# Designing a minibinder against acylphosphatase

The target is an acylphosphatase from Planctomycetota.

Target sequence: MIPTSQTTSERVVFLGRVQGVGFRQRTRSLARRFPVIGYVRNQADGSVELVVQGPMTGVNGLIEAIEADFAGMISQSERQPWPRSEEFAGFDIRF

Starting binder: MGLFGLFSSPRERAMAKAHKKIIRLLSKGKKKESKAALREYKRKFGLNEREAIKVLRKLLRKIPEVPPGAVEEDADIIWEKIAEVR

The predicted pose of the binder on its target:
Amino acid sequence: MIPTSQTTSERVVFLGRVQGVGFRQRTRSLARRFPVIGYVRNQADGSVELVVQGPMTGVNGLIEAIEADFAGMISQSERQPWPRSEEFAGFDIRF
Amino acid sequence: MGLFGLFSSPRERAMAKAHKKIIRLLSKGKKKESKAALREYKRKFGLNEREAIKVLRKLLRKIPEVPPGAVEEDADIIWEKIAEVR
């Protein structure tokens, strides 16, 4: 049994040239490779918000994969703990 | 000529109205209602990707809340949701 404390919930805000470049669709595709749930969406300020939950290795793996794929386009990634206030059925793109 | 004066075809006007409803429901996070609207669109208009993307682009370019550079991505995402809905 894996204790709940090994599961993490994070919000990540990606800054840079991250809208209009396939970021949300690539993130959803990458998320299928990891045992994670949550969502990705564009924000009005030009950034992209990721809310992701799962084992720490899965959450870190997803974020690392995104940063590798968009390395020349992401200027900053801001990670913070995020409360588990919403149940997710999977990983999806939100508007 | 109102918002839908962008479309000369009655079919395209009906499609645009349905797409606007889908976009509004998706933006509000109304999962059951947006799924029902996607099913209704699929039933009424079928699965012609080029036709749907053409209408979606025109509509999305005129919605102030759609961020610059997101029009193509949003059109593709909405089309994918239509194609996937059961």

All structures and binding effects here are computed rather than measured, and may be mistaken.

## Trial 1

Problem: The starting binder is the incumbent, the best design so far. Its I78, in helix 4, rests against target F95. What does I78→M do?

Solution: It comes out far behind in the prediction, with no reliable binding pose. Methionine is also hydrophobic, so isoleucine's compact, branched shape probably matters.

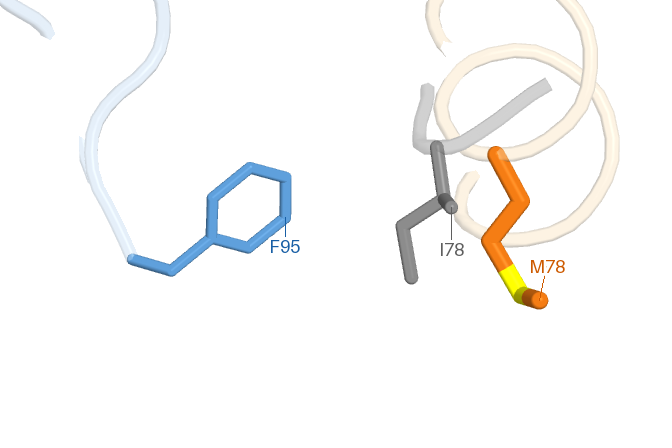
I78→M beside target F95, with the old side chain gray, the new one orange and the target blue, as in every close-up. Throughout, dashed lines are the polar contacts of just the one model drawn; the text counts only contacts that most of the models share.

## Trial 2

Problem: Binder E73 forms a salt bridge with target R24 and hydrogen-bonds to the backbone of target G20 and G22. Binder P68 makes no lasting contact. How do P68→Q and E73→T fare?

Solution: The pair falls far behind in the prediction and finds no convincing pose. Short, neutral threonine probably cannot replace glutamate, though losing proline may also matter.

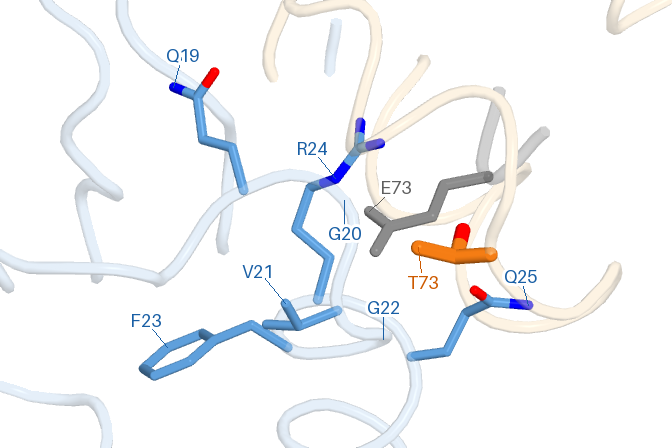
E73→T, overlaid on the incumbent's pose, with target Q19 through Q25.

## Trial 3

Problem: Binder D74 pairs with target R24 and lies against target F95. What follows from D74→Y?

Solution: The prediction puts it far behind, without a dependable pose. Tyrosine removes the charge that complements the arginine, and its ring may crowd the site.

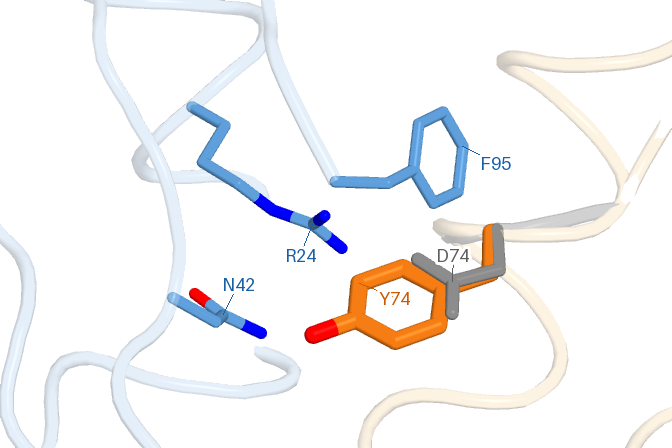
D74→Y, overlaid on the incumbent's pose, with target R24, N42 and F95.

## Trial 4

Problem: Binder G69 and D76 graze target G20 and Q25 respectively, while E73 holds the target's glycine loop and R24. What about G69→S, E73→Q and D76→Y?

Solution: Together they come out far behind in the prediction, and the pose becomes uncertain. Neutralizing E73 is a plausible cause, but this trial cannot separate the substitutions.

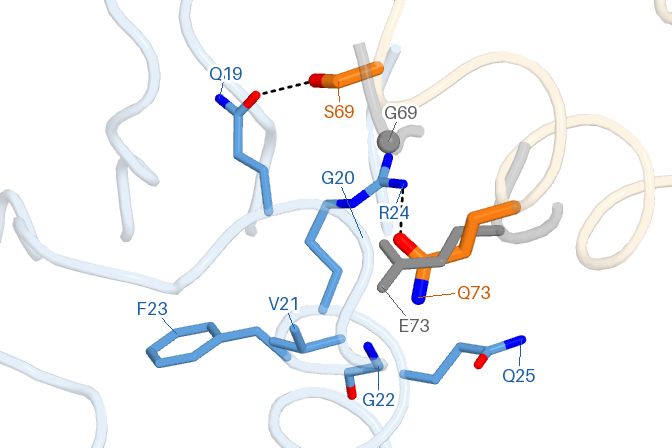
E73→Q and G69→S with target Q19 through Q25.

## Trial 5

Problem: Binder A70 brushes target N42, D76 brushes target Q25, and E80 forms a salt bridge with target R28. Where do A70→I, D76→V and E80→Q lead?

Solution: This design comes out ahead in the prediction and becomes the incumbent. I70 settles against target Q19 and V76 against target Q25, which Q80 only skims. Binder E73 also gains packing with target G22. Closer packing may outweigh the lost salt bridge, though no single substitution can take the credit.

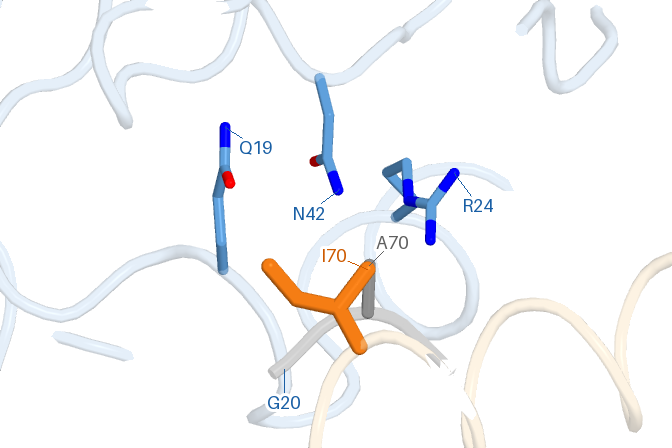
A70→I with target Q19, G20, R24 and N42.

## Trial 6

Problem: Binder L26, in helix 1, leans on target F95. So does binder K81, which also pairs with target D92 and hydrogen-bonds to the target's I93 backbone. What do L26→S and K81→F do?

Solution: The prediction places the pair ahead, and both are kept. F81 lies against target I93 and F95, while S26 makes only glancing contact. Binder K31 now pairs with target D92, although binder E73 and I77 lose some packing. The ring plausibly suits its hydrophobic neighbors, but its effect is not isolated.

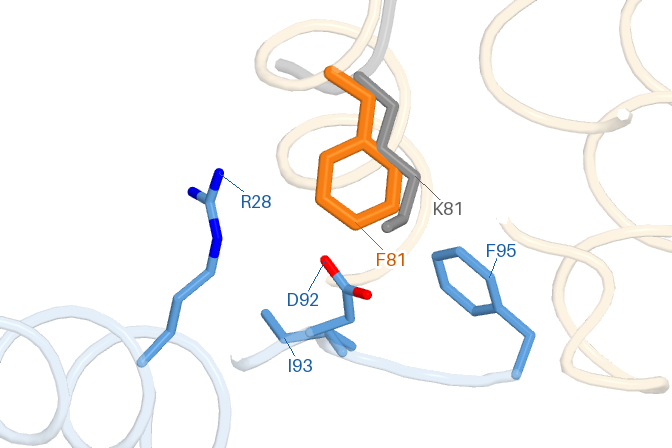
K81→F with target R28, D92, I93 and F95.

## Trial 7

Problem: Binder K31, in helix 2, touches target A89 and has that salt bridge with target D92. How does K31→T compare?

Solution: It moves ahead in the prediction and joins the incumbent. T31 hardly reaches target D92, but binder E73 gains a hydrogen bond to the target's V21 backbone, and binder F81 meets target R28. Perhaps the shorter side chain lets helix 4 seat better.

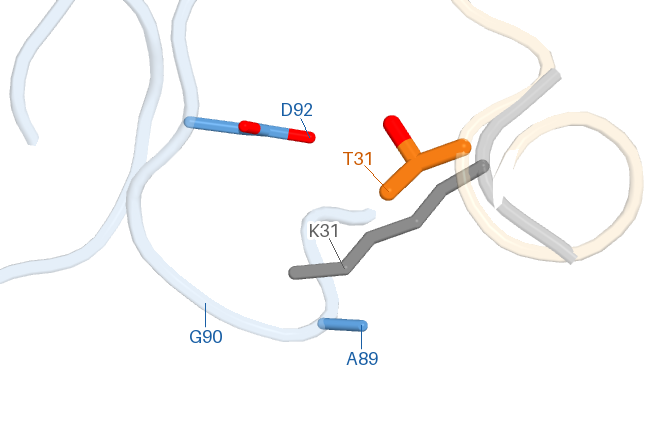
K31→T with target A89, G90 and D92.

## Trial 8

Problem: Binder I77 nestles among target Q25, I93 and F95, and E73 grips the target's glycine loop and R24. What happens with E73→L and I77→Y?

Solution: The variant lands far behind in the prediction, with no trustworthy pose. Leucine cannot accept hydrogen bonds through its side chain, and tyrosine may be too large. Either could be responsible.

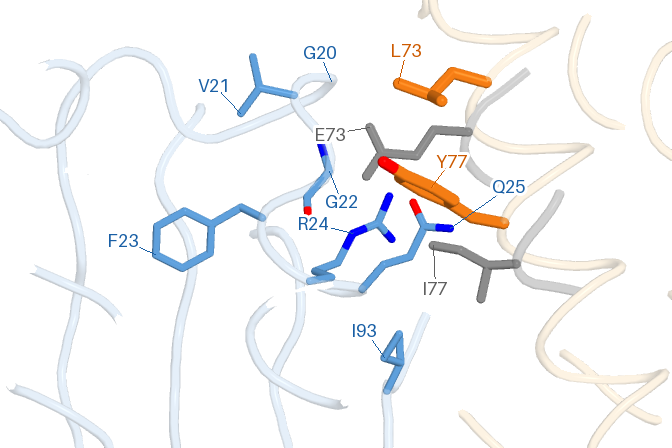
I77→Y and E73→L, overlaid on the incumbent's pose, with target G20 through Q25 and I93.

## Trial 9

Problem: Binder K35, in helix 2, has no consistent target contact, while I77 sits against target Q25, I93 and F95. How do K35→Y and I77→R fare?

Solution: They come out far behind in the prediction, and no clear pose emerges. The likelier cause is arginine, which brings length and charge to a largely hydrophobic spot.

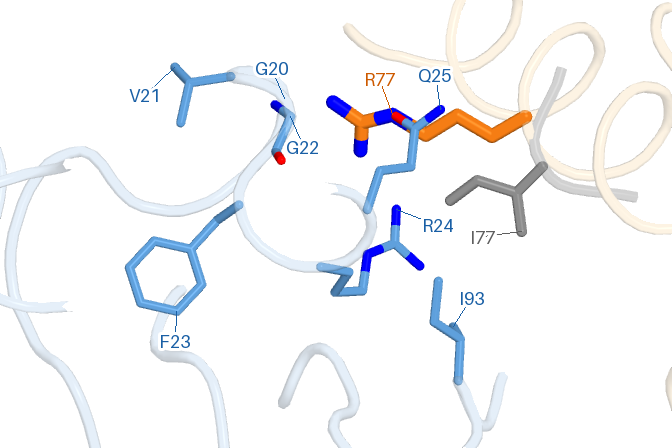
I77→R, overlaid on the incumbent's pose, with target G20 through Q25 and I93.

## Trial 10

Problem: Binder I78 still rests on target F95. What does I78→F do?

Solution: It comes out behind in the prediction. F78 keeps that contact, but binder Q80 loses a hydrogen bond to target Q25, and binder F81 loses its packing with target R28. The ring may nudge the helix. As with methionine, being hydrophobic seems insufficient without isoleucine's shape.

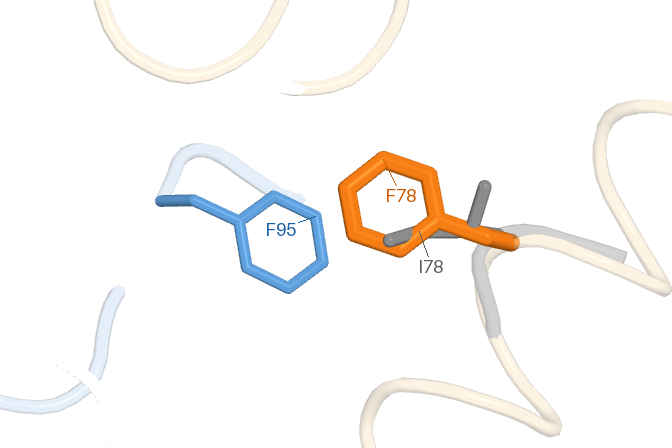
I78→F beside target F95.

## Trial 11

Problem: Binder F81 lies against target R28, I93 and F95. What comes of F81→Y?

Solution: Tyrosine comes out ahead in the prediction and is carried forward. It still packs against target R28 and now hydrogen-bonds to target R28, D92 and the I93 backbone. The added hydroxyl probably satisfies polar groups that phenylalanine cannot.

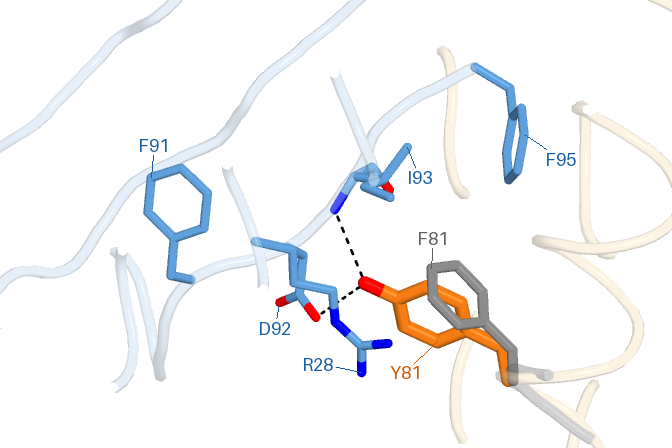
F81→Y with target R28, F91, D92, I93 and F95.

## Trial 12

Problem: Binder E73 and D74 both pair with target R24, and they also contact the target's glycine loop and F95 respectively. What about E73→Y with D74→W?

Solution: The prediction leaves this pair far behind, lacking a credible pose. Bulky rings replace both of the arginine's acidic partners, probably spoiling charge and fit together.

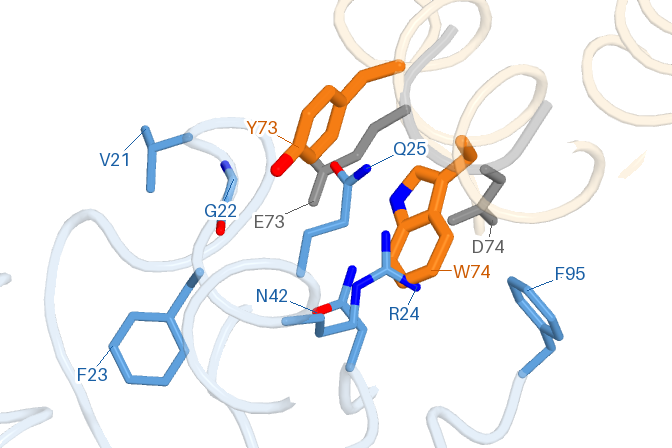
E73→Y and D74→W, overlaid on the incumbent's pose, with target V21 through Q25, N42 and F95.

## Trial 13

Problem: Binder I70 touches target Q19, D74 touches target R24 and F95, and I77 touches target Q25, I93 and F95. Where do I70→M, D74→G and I77→F lead?

Solution: The design comes out far behind in the prediction and docks differently. M70 lies near target F34 and P35, G74 grazes target P35 and P55, and F77 meets a patch including target I37 and P55. Losing the acid and enlarging residue 77 may undermine the original fit.

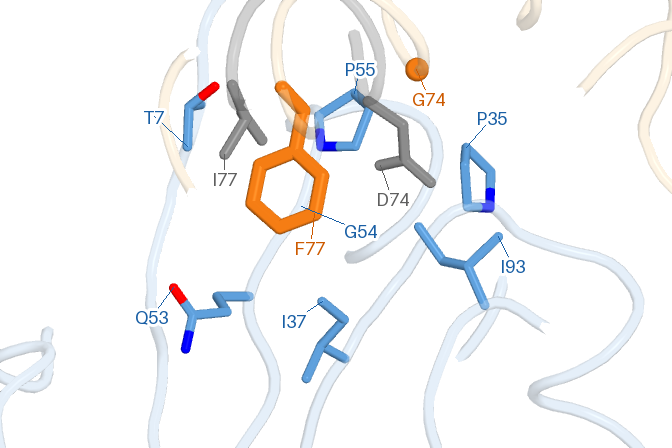
I77→F and D74→G, with the designs superposed, near target T7, P35, I37, P55 and I93.

## Trial 14

Problem: Binder I70 meets target Q19, D74 pairs with target R24, and Y81 hydrogen-bonds to target R28, D92 and I93. How do I70→N, D74→V and Y81→Q compare?

Solution: They finish far behind in the prediction, with no settled pose. A hydrophobic side chain, a charge and a ring disappear at once, so the cause is ambiguous, though the loss of D74 echoes earlier trials.

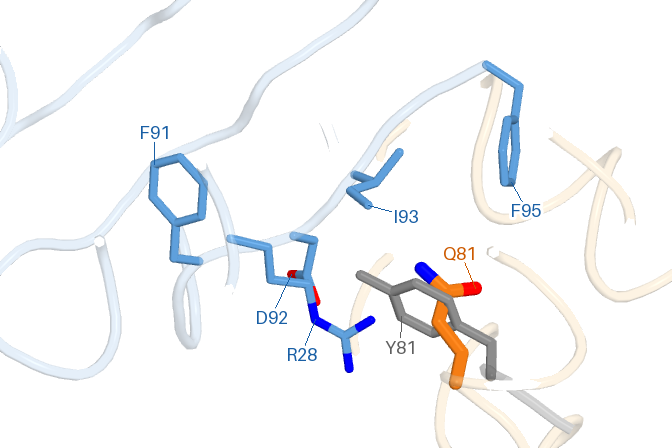
Y81→Q with target R28, F91, D92, I93 and F95.

## Trial 15

Problem: In the incumbent, binder S26 hydrogen-bonds to the backbone of target F95. What does S26→Y do?

Solution: It falls behind in the prediction. Y26 lies against target D92 and F95, binder S27 takes over the backbone bond, and binder T31 reaches target A89. These added contacts do not explain the result, though a small residue may simply fit better here.

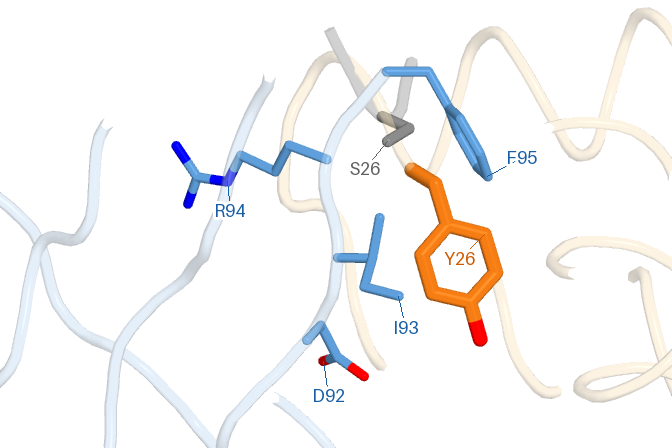
S26→Y with target D92 through F95.

## Trial 16

Problem: Binder E73 hydrogen-bonds to the backbone of target G20 and V21 and pairs with target R24. What happens with E73→Q alone?

Solution: The prediction puts it far behind, and the pose is no longer reliable. Glutamine nearly matches glutamate in size, which points to the carboxylate itself. That group likely suits both the loop's backbone NH groups and the positive arginine.

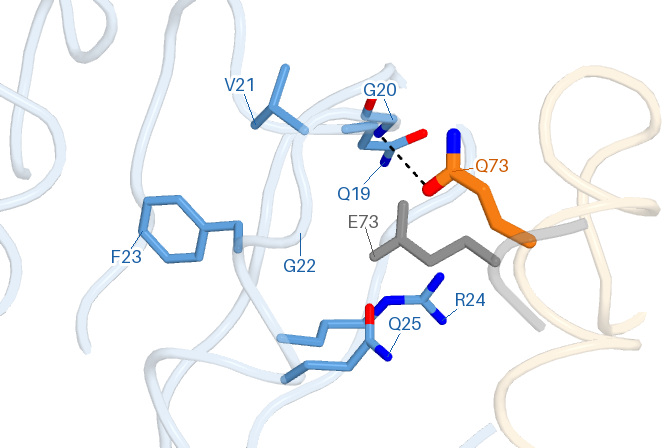
E73→Q with target Q19 through Q25.

## Trial 17

Problem: Binder I70 contacts target Q19, E73 holds the target's glycine loop and R24, and Y81 links target R28, D92 and I93. What follows from I70→M, E73→S and Y81→K?

Solution: This variant comes out far behind in the prediction. M70 touches target Q19 and G20, while K81 pairs with target D92 and keeps the I93 backbone bond but loses target R28. S73 hydrogen-bonds only to target R24. Releasing the loop is probably costly, though the other substitutions may contribute.

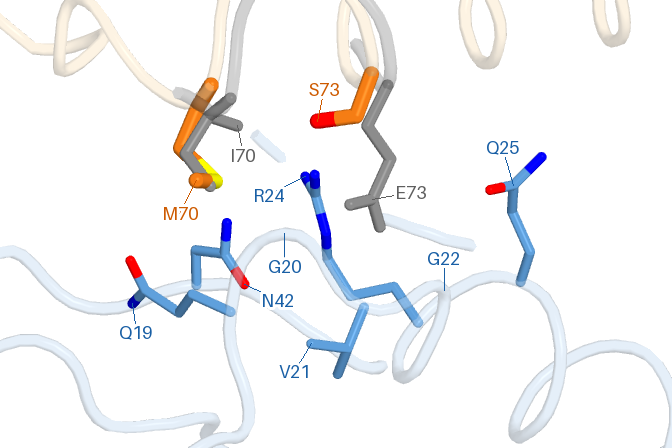
E73→S and I70→M with target Q19 through G22, R24, Q25 and N42.

## Trial 18

Problem: Binder I23, in helix 1, grazes target F95, E73 holds the target's glycine loop and R24, and E84 forms salt bridges with target R28 and R32. How do I23→V, E73→D and E84→R fare?

Solution: They end up far behind in the prediction, without a convincing pose. Aspartate keeps the charge but may fall short of the loop, while R84 would face positive target residues. The effects cannot be separated.

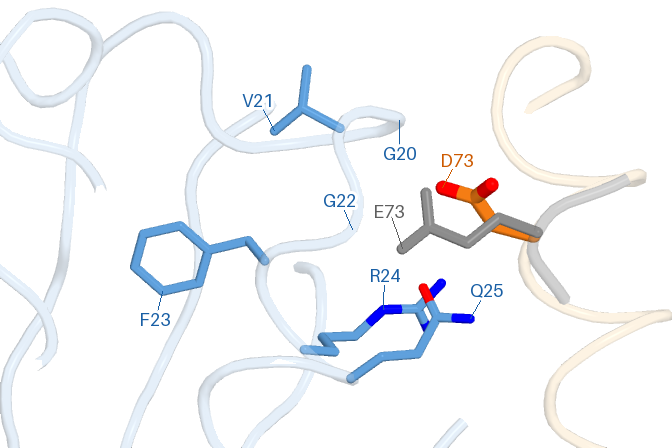
E73→D with target G20 through Q25.

## What the target wants

The best design is the incumbent from trial 11, carrying L26→S, K31→T, A70→I, D76→V, E80→Q and K81→Y. It comes out far ahead of the start in the prediction, with a confidently modelled interface.

Final binder: MGLFGLFSSPRERAMAKAHKKIIRLSSKGKTKESKAALREYKRKFGLNEREAIKVLRKLLRKIPEVPPGIVEEDAVIIWQYIAEVR

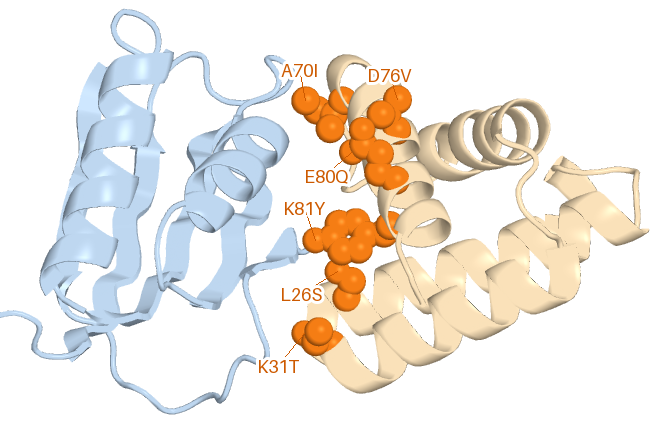
The final complex, with the target pale blue, the binder pale orange and the side chains that differ from the start as orange spheres.

The predictions favor an interface carried by binder helix 4. It needs glutamate at 73 for the target's glycine loop and R24, and aspartate at 74 for the same arginine. Isoleucines at 77 and 78 suit the hydrophobic surface around target F95. Tyrosine at 81 combines packing with hydrogen bonds to target R28, D92 and I93.

At the edges, the predictions favor small polar residues at binder positions 26 and 31. Binder I70, V76 and Q80 help as a group near target Q19 and Q25, and binder E84 complements target R28 and R32, though it is never tested alone.

The changes to avoid, on these predictions, are replacing either acid at binder 73 or 74, putting rings at 26 or 78, and using methionine at 78. Bulk or charge at 77 also looks unfavorable, although that evidence comes only from combined substitutions.